# Substitutions in a minibinder directed at phosphohistidine phosphatase SixA

The binder covered a surface of the phosphohistidine phosphatase SixA from Pasteurellaceae that combined a pocket lined with arginines and histidines, a rim of aromatic and other nonpolar side chains, and scattered acidic residues.

Target sequence: MNVWIMRHGEAGFNAGVDHQRSLTEYGKKTARSQGEWLGKRLANKEQQIDKIIVSPFLRAQQTFEEVLKGLQAVNFDQKFTNSIQEKVESWEGVTPYGTPNSVLDYIRVLRESGVKNVLIISHLPLVYELVSYFTQHQSKVHFYPAVIAEIDWTTDNGKLIISEKPE

Starting binder, 75 residues: GKDLKKILKELFKKMKAKNGDRAEWAKILKEVTDKLNKKELEKLRKEAEKESNGAAEEDKDVYLYIYFWADSLLN

This is the structural model for those sequences.
Amino acid sequence: MNVWIMRHGEAGFNAGVDHQRSLTEYGKKTARSQGEWLGKRLANKEQQIDKIIVSPFLRAQQTFEEVLKGLQAVNFDQKFTNSIQEKVESWEGVTPYGTPNSVLDYIRVLRESGVKNVLIISHLPLVYELVSYFTQHQSKVHFYPAVIAEIDWTTDNGKLIISEKPE
Amino acid sequence: GKDLKKILKELFKKMKAKNGDRAEWAKILKEVTDKLNKKELEKLRKEAEKESNGAAEEDKDVYLYIYFWADSLLN
Repeated sequence: MNVWIMRHGEAGFNAGVDHQRSLTEYGKKTARSQGEWLGKRLANKEQQIDKIIVSPFLRAQQTFEEVLKGLQAVNFDQKFTNSIQEKVESWEGVTPYGTPNSVLDYIRVLRESGVKNVLIISHLPLVYELVSYFTQHQSKVHFYPAVIAEIDWTTDNGKLIISEKPE
Repeated sequence: GKDLKKILKELFKKMKAKNGDRAEWAKILKEVTDKLNKKELEKLRKEAEKESNGAAEEDKDVYLYIYFWADSLLN
């Protein structure tokens, strides 16, 4: 199983409550660019995204929307685009309040069910903790906004393959 | 403004008492940071980064968690 961990795009200090903060124009552009990168990378591996788990916070939901536009811009698998609603889940477990162990427990269930590629769109501190926990604390990634980390989690001793920063 | 060095010291103490409990860490941080404005959050982030760089290994993860929490509220 491959686990793709993404921090949402840059958000503004532009709302009275944190969960309502929205992406900046730069945050939207970089999230879309990361969607393009992800689509090209998966196509080169002849793989698809089987599950997407997104924080319910507005900035994460908007990041998902821009990633989808990026996937579409590189003509990533038309079948995926048509079935997106069946693959996406908004889950409280990946908000800033989420815990690494709860996420690992859920992703393990997905691995046992045959999911090959899962994308998680979440926040700091959780995305940093997830890379550490999936790799048995052997790898660390600095998550600037819109960074995506790819982890090979075939066994519980996961391996960090790449981290991709937006340009 | 507020004394962010004192606030950071109190955060560390409370979070260290709940070491390994990420749910309690988030709860402690939310309660404190909900009362901070943008400038105070920027200061907290800066002080937490500074402390993480100088901290003993067993304490680095607490300061890093505070640093990332503040950065999440600003970005």

In the starting model, helix 4 of the binder supplied most of the interface, lying against target Tyr97, Leu124, Pro125 and Tyr128 and ending near Arg7 and Arg21. Helix 2 met target Tyr97, Thr99, Pro100 and Glu129, while helix 3 rested on Phe13. All structures and binding effects described here came from prediction, not from laboratory experiments. A script chose each substitution and applied it to the best design so far.

## 1. R22Y

The binder bearing R22Y was predicted to underperform the starting design by a wide margin. In helix 2, Arg22 had lain against target Thr99 and Pro100 and formed a salt bridge with Glu129. Tyr22 instead packed against Glu129 and Tyr133, and the binder shifted. New contacts arose, including a salt bridge from binder Asp61 to target Lys140, but the binder's Lys30, Leu41 and Phe68 lost their packing with target Tyr97, Phe13 and Pro125, respectively. A rigid ring may have fitted poorly where a flexible polar chain had been.

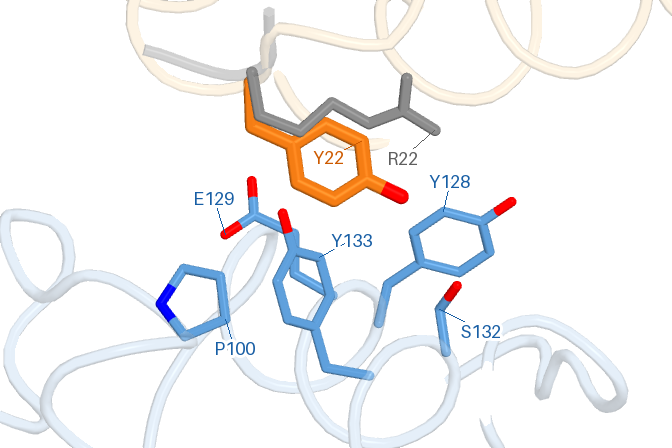
R22Y near target Pro100, Glu129 and Tyr133, with the old binder laid onto the new pose; in the close-ups, the old side chain is gray, the new one orange and target residues blue. Only one of the repeated predictions is pictured each time, with dashes for its possible hydrogen bonds; only those that persist from model to model count as bonds in the text.

## 2. D71E

For D71E, predicted target affinity was higher than for the starting design. Both Asp71 and Glu71, in helix 4, formed a salt bridge with target Arg7, so no new contact accounted for the gain. The extra methylene possibly let the carboxylate meet the arginine with better geometry. D71E was carried forward.

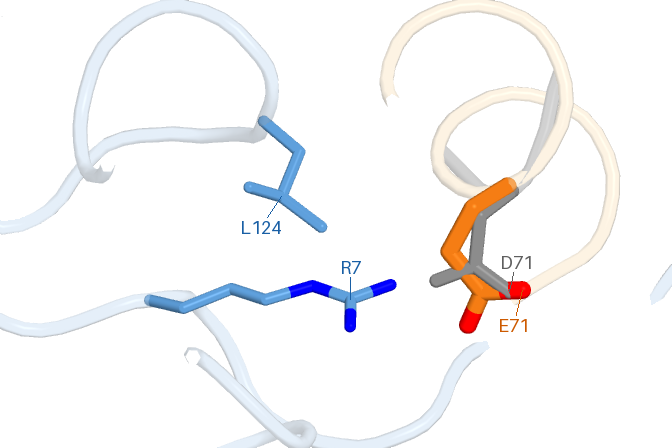
D71E with target Arg7 and Leu124.

## 3. N75R

The N75R variant was modelled to bind about as strongly as the best design so far, the D71E binder. Asn75, the binder's terminal loop residue, had made a backbone-to-backbone hydrogen bond with target Ala11. Arg75 preserved it and added packing against Pro145, while binder Glu71 also packed against target Arg7. These additions brought no evident benefit, and Asn75 was retained.

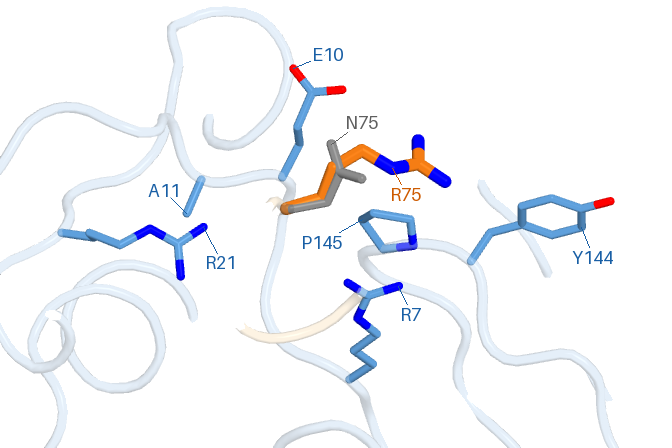
N75R among target Arg7, Glu10, Ala11, Arg21 and Pro145.

## 4. K30E

The K30E variant showed essentially unchanged predicted binding. Lys30, in helix 2, had packed against target Tyr97. Glu30 did the same and added a hydrogen bond to it, and binder Arg22 gained packing with target Glu129. Tolerance of a charge reversal suggested that the sign of the charge mattered little here. K30E was not kept.

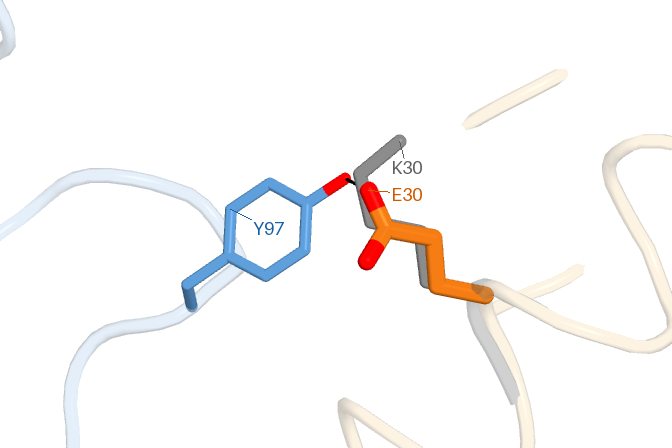
K30E beside target Tyr97.

## 5. W69K

The binder bearing W69K fell far short of the best design so far in predicted binding. Trp69, in helix 4, had packed against target Tyr97 and Pro125, whereas Lys69 only grazed Tyr97. Helix 2 also lost contacts, with Arg22 leaving target Thr99 and Pro100, and Lys30 leaving Tyr97. The broad indole probably filled this nonpolar site and supported the neighbouring helix in a way that a slender, charged chain could not.

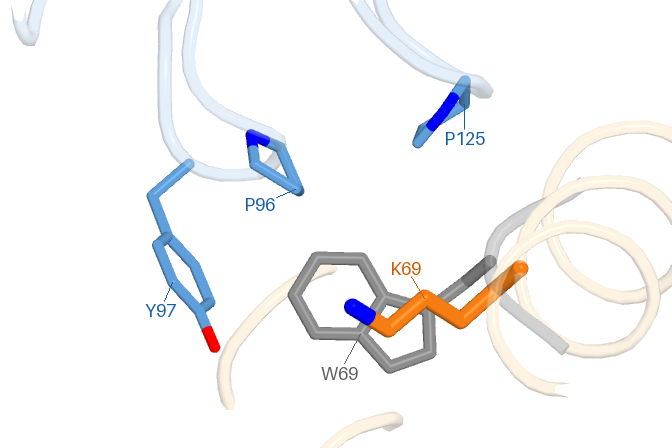
W69K with target Pro96, Tyr97 and Pro125.

## 6. L64V

With L64V, computed affinity was similar to that of the best design so far. Leu64, in helix 4, had made only marginal contact with target Tyr128, and Val64 packed against it. Either aliphatic residue seemed adequate at this peripheral position, and Leu64 stayed.

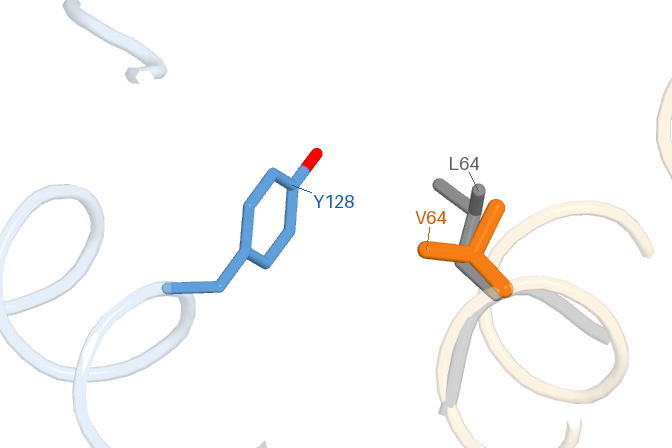
L64V beside target Tyr128.

## 7. L41N

The L41N variant was expected to bind about as well as the best design so far. Leu41, in helix 3, had packed against target Phe13, but the polar Asn41 found no lasting partner on the target. Binder Leu74 also left Phe13, and Leu73 lost its packing with target Asp18 and its backbone hydrogen bond to Arg21. The small consequence of these losses suggested that this edge contributed modestly. The substitution was not adopted.

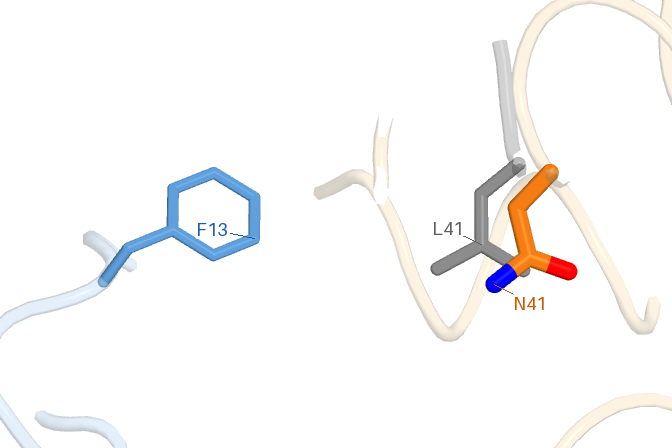
L41N near target Phe13.

## 8. L73I

The L73I variant showed poorer predicted binding than the best design so far. Near the end of helix 4, Ile73 kept the backbone hydrogen bond to target Arg21 but lost the packing that Leu73 had made with Asp18. That loss was an incomplete explanation, because L41N had removed the same contact without a clear penalty. Branching at the β-carbon may have suited this turn of the helix less well.

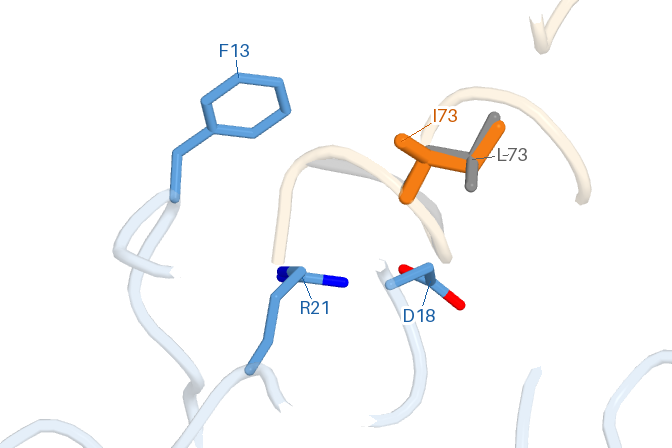
L73I with target Phe13, Asp18 and Arg21.

## 9. A23L

The binder bearing A23L performed like the best design so far in the prediction. Ala23, in helix 2, had just brushed target Thr99, and Leu23 made similarly faint contact with Tyr97 and Thr99. The larger side chain apparently found little surface to bury, and Ala23 remained.

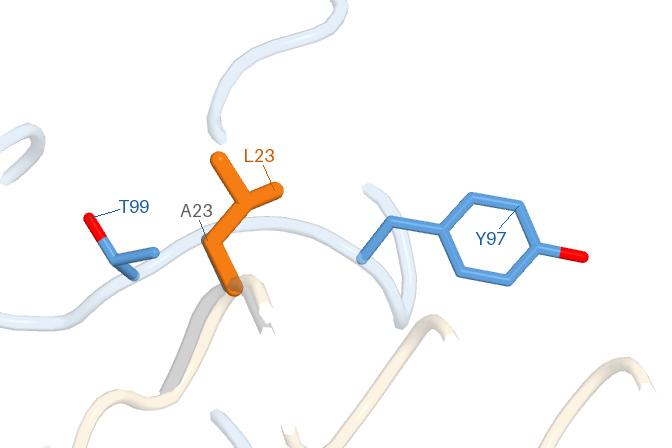
A23L near target Tyr97 and Thr99.

## 10. R22Q

For R22Q, predicted affinity was close to that of the best design so far. Gln22 gave up the arginine's salt bridge with target Glu129 and its packing on Thr99, but it stayed against Pro100 and hydrogen-bonded to Glu129 and Tyr133. A positive charge therefore appeared dispensable when a flexible polar side chain could engage the same region. Arg22 was retained.

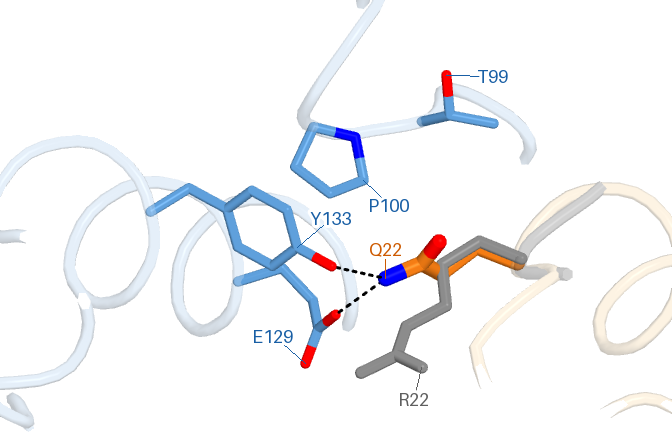
R22Q with target Thr99, Pro100, Glu129 and Tyr133.

## 11. S72T

The S72T variant was predicted to bind far less strongly than the best design so far. Like Ser72, Thr72 in helix 4 hydrogen-bonded through its backbone to target Arg21, bonded to the backbone of Leu124 and packed against that residue. The losses lay in helix 2, where Arg22 left target Thr99 and Pro100, and Lys30 left Tyr97. The local contacts did not explain the result, although a branch so close to the backbone may have altered how the binder sat.

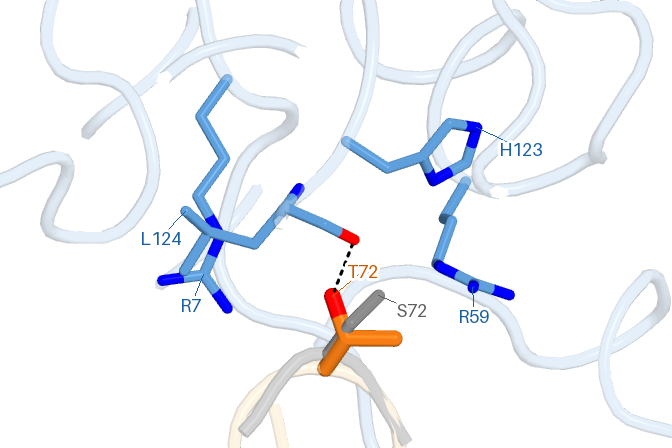
S72T with target Arg7, Arg59, His123 and Leu124.

## 12. R22Y with Glu71 present

Tested again, now in the D71E binder, R22Y showed much poorer predicted binding than the best design so far. Tyr22 once more exchanged the arginine's salt bridge and its Thr99 and Pro100 contacts for packing against target Glu129 and Tyr133. Binder Asp61 gained polar contacts with target Tyr128 and Lys140, and binder Tyr65 hydrogen-bonded to Glu129. However, binder Lys30 and Trp69 left target Tyr97, and Phe68 left Pro125. Since glutamine had been tolerated, the bulky ring was a likelier cause than the missing charge.

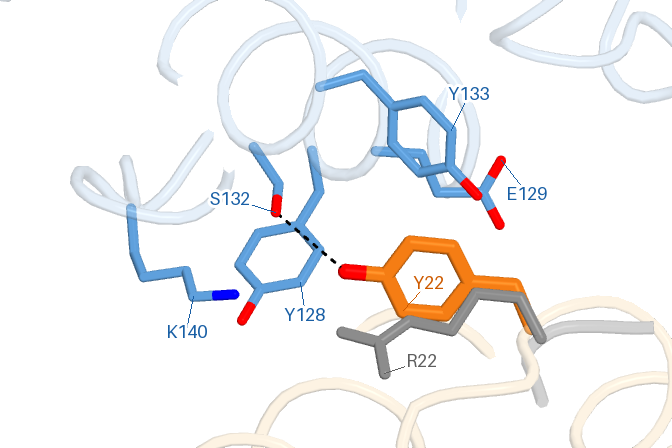
R22Y near target Tyr128, Glu129, Tyr133 and Lys140, with the old binder laid onto the new pose.

## 13. N75Y

The binder bearing N75Y was computed to underperform the best design so far. Tyr75 maintained the terminal residue's backbone hydrogen bond with target Ala11 and added no contact, leaving the decline unexplained. Arginine had been tolerated here, so size alone was unlikely to be responsible.

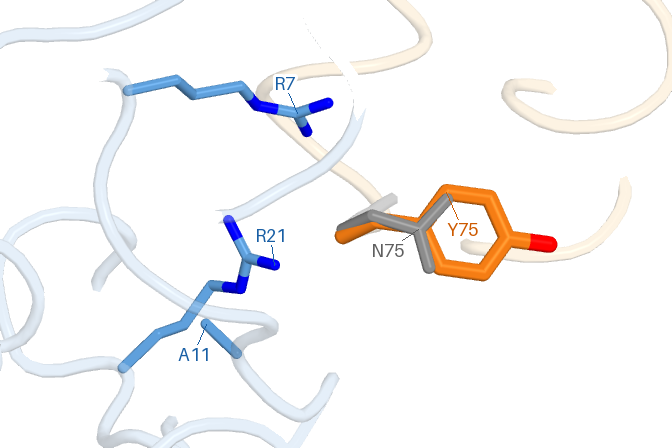
N75Y with target Arg7, Ala11 and Arg21.

## 14. S72E

With S72E, predicted affinity was higher than for the best design so far. Glu72 preserved the serine's interactions with target Arg21 and Leu124 and extended into the pocket. There it formed salt bridges with Arg7 and Arg59, and both hydrogen-bonded to and packed against His8 and His123. Such a cluster of arginines and histidines suits an anion, and the carboxylate plausibly acted much as a phosphate group would. S72E was carried forward alongside D71E.

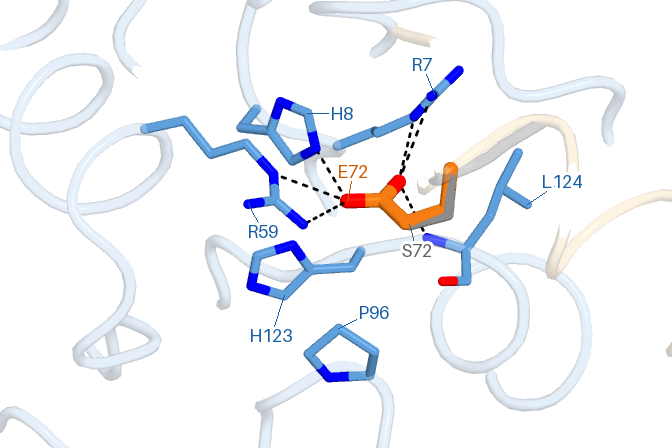
S72E among target Arg7, His8, Arg59, His123 and Leu124.

## 15. E72D

The E72D variant was modelled to bind about as strongly as the best design so far, which now held Glu71 and Glu72. Asp72 retained the glutamate's salt bridges and hydrogen bonds but no longer packed against target His8, while binder Trp69 gained contact with target Pro96. The carboxylate thus seemed more important than the length of its linker. Glu72 was kept.

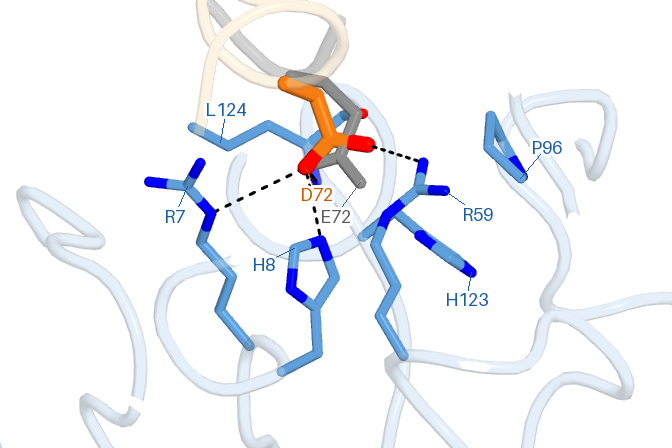
E72D among target Arg7, His8, Arg59, Pro96 and His123.

## 16. F68I

The F68I variant showed weaker predicted binding than the best design so far. In helix 4, Ile68 touched the same target residues as Phe68: Leu124, Pro125 and Tyr128. Binder Leu64 and Glu71 gained packing with Tyr128 and Leu124, respectively, while binder Tyr65 lost packing with target Glu129. The smaller, branched side chain probably covered this nonpolar patch less fully than a flat ring.

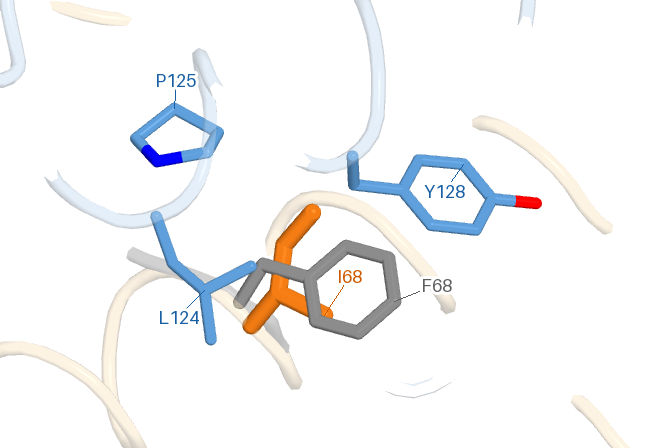
F68I against target Leu124, Pro125 and Tyr128.

## 17. F68W

The binder bearing F68W was predicted to match the best design so far. Trp68 maintained the phenylalanine's packing with target Leu124, Pro125 and Tyr128 and also reached His142. Together with F68I, this suggested a preference for an aromatic ring, with no clear reward for enlarging it. Phe68 was retained.

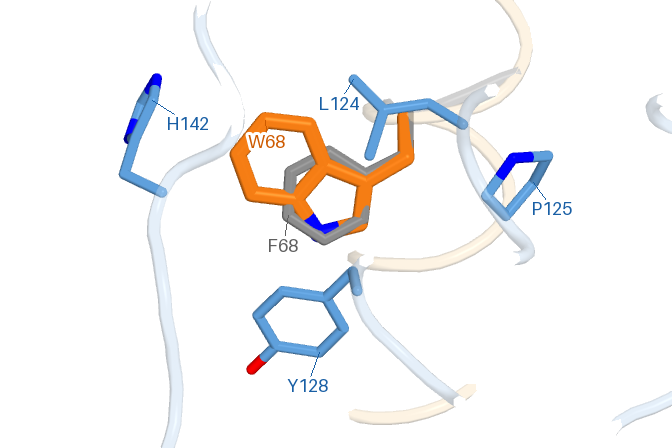
F68W with target Leu124, Pro125, Tyr128 and His142.

## The resulting design

The best design overall carried D71E and S72E. It was predicted to bind far better than the starting design, and its interface was modelled with confidence.

Final binder sequence: GKDLKKILKELFKKMKAKNGDRAEWAKILKEVTDKLNKKELEKLRKEAEKESNGAAEEDKDVYLYIYFWAEELLN

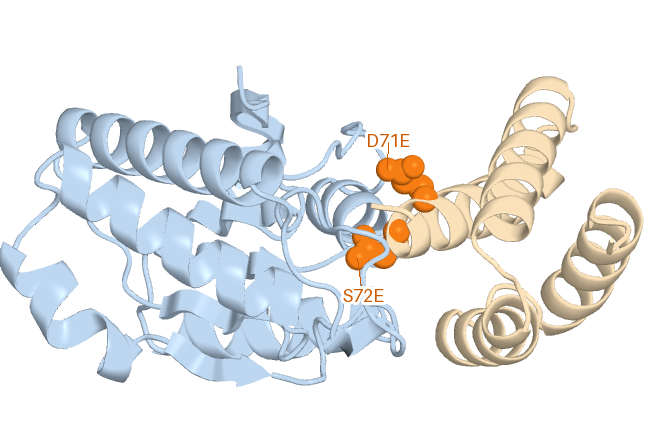
The whole final complex, with the target pale blue, the binder pale orange and the D71E and S72E side chains as orange spheres.

## What the predictions favored at this target

The predictions favored an interface carried by helix 4, with acidic residues directed at the basic pocket and aromatic residues on its rim. Binder position 72 was best served by glutamate or aspartate, reaching target Arg7, His8, Arg59 and His123. At position 71, glutamate was preferred to aspartate opposite Arg7. Phenylalanine or tryptophan at position 68 covered target Leu124, Pro125 and Tyr128, and tryptophan at position 69 spanned Tyr97 and Pro125. In helix 2, position 22 called for a flexible polar residue, arginine or glutamine, near target Pro100 and Glu129.

The models argued most strongly against tyrosine at binder position 22, lysine at 69 and threonine at 72, and also disfavored isoleucine at 68 or 73 and tyrosine at 75. Positions 23, 30, 41 and 64 tolerated the substitutions tried. Extra contacts at the periphery did not by themselves improve predicted binding, whereas all the largest declines coincided with loss of packing against target Tyr97, Thr99 and Pro100.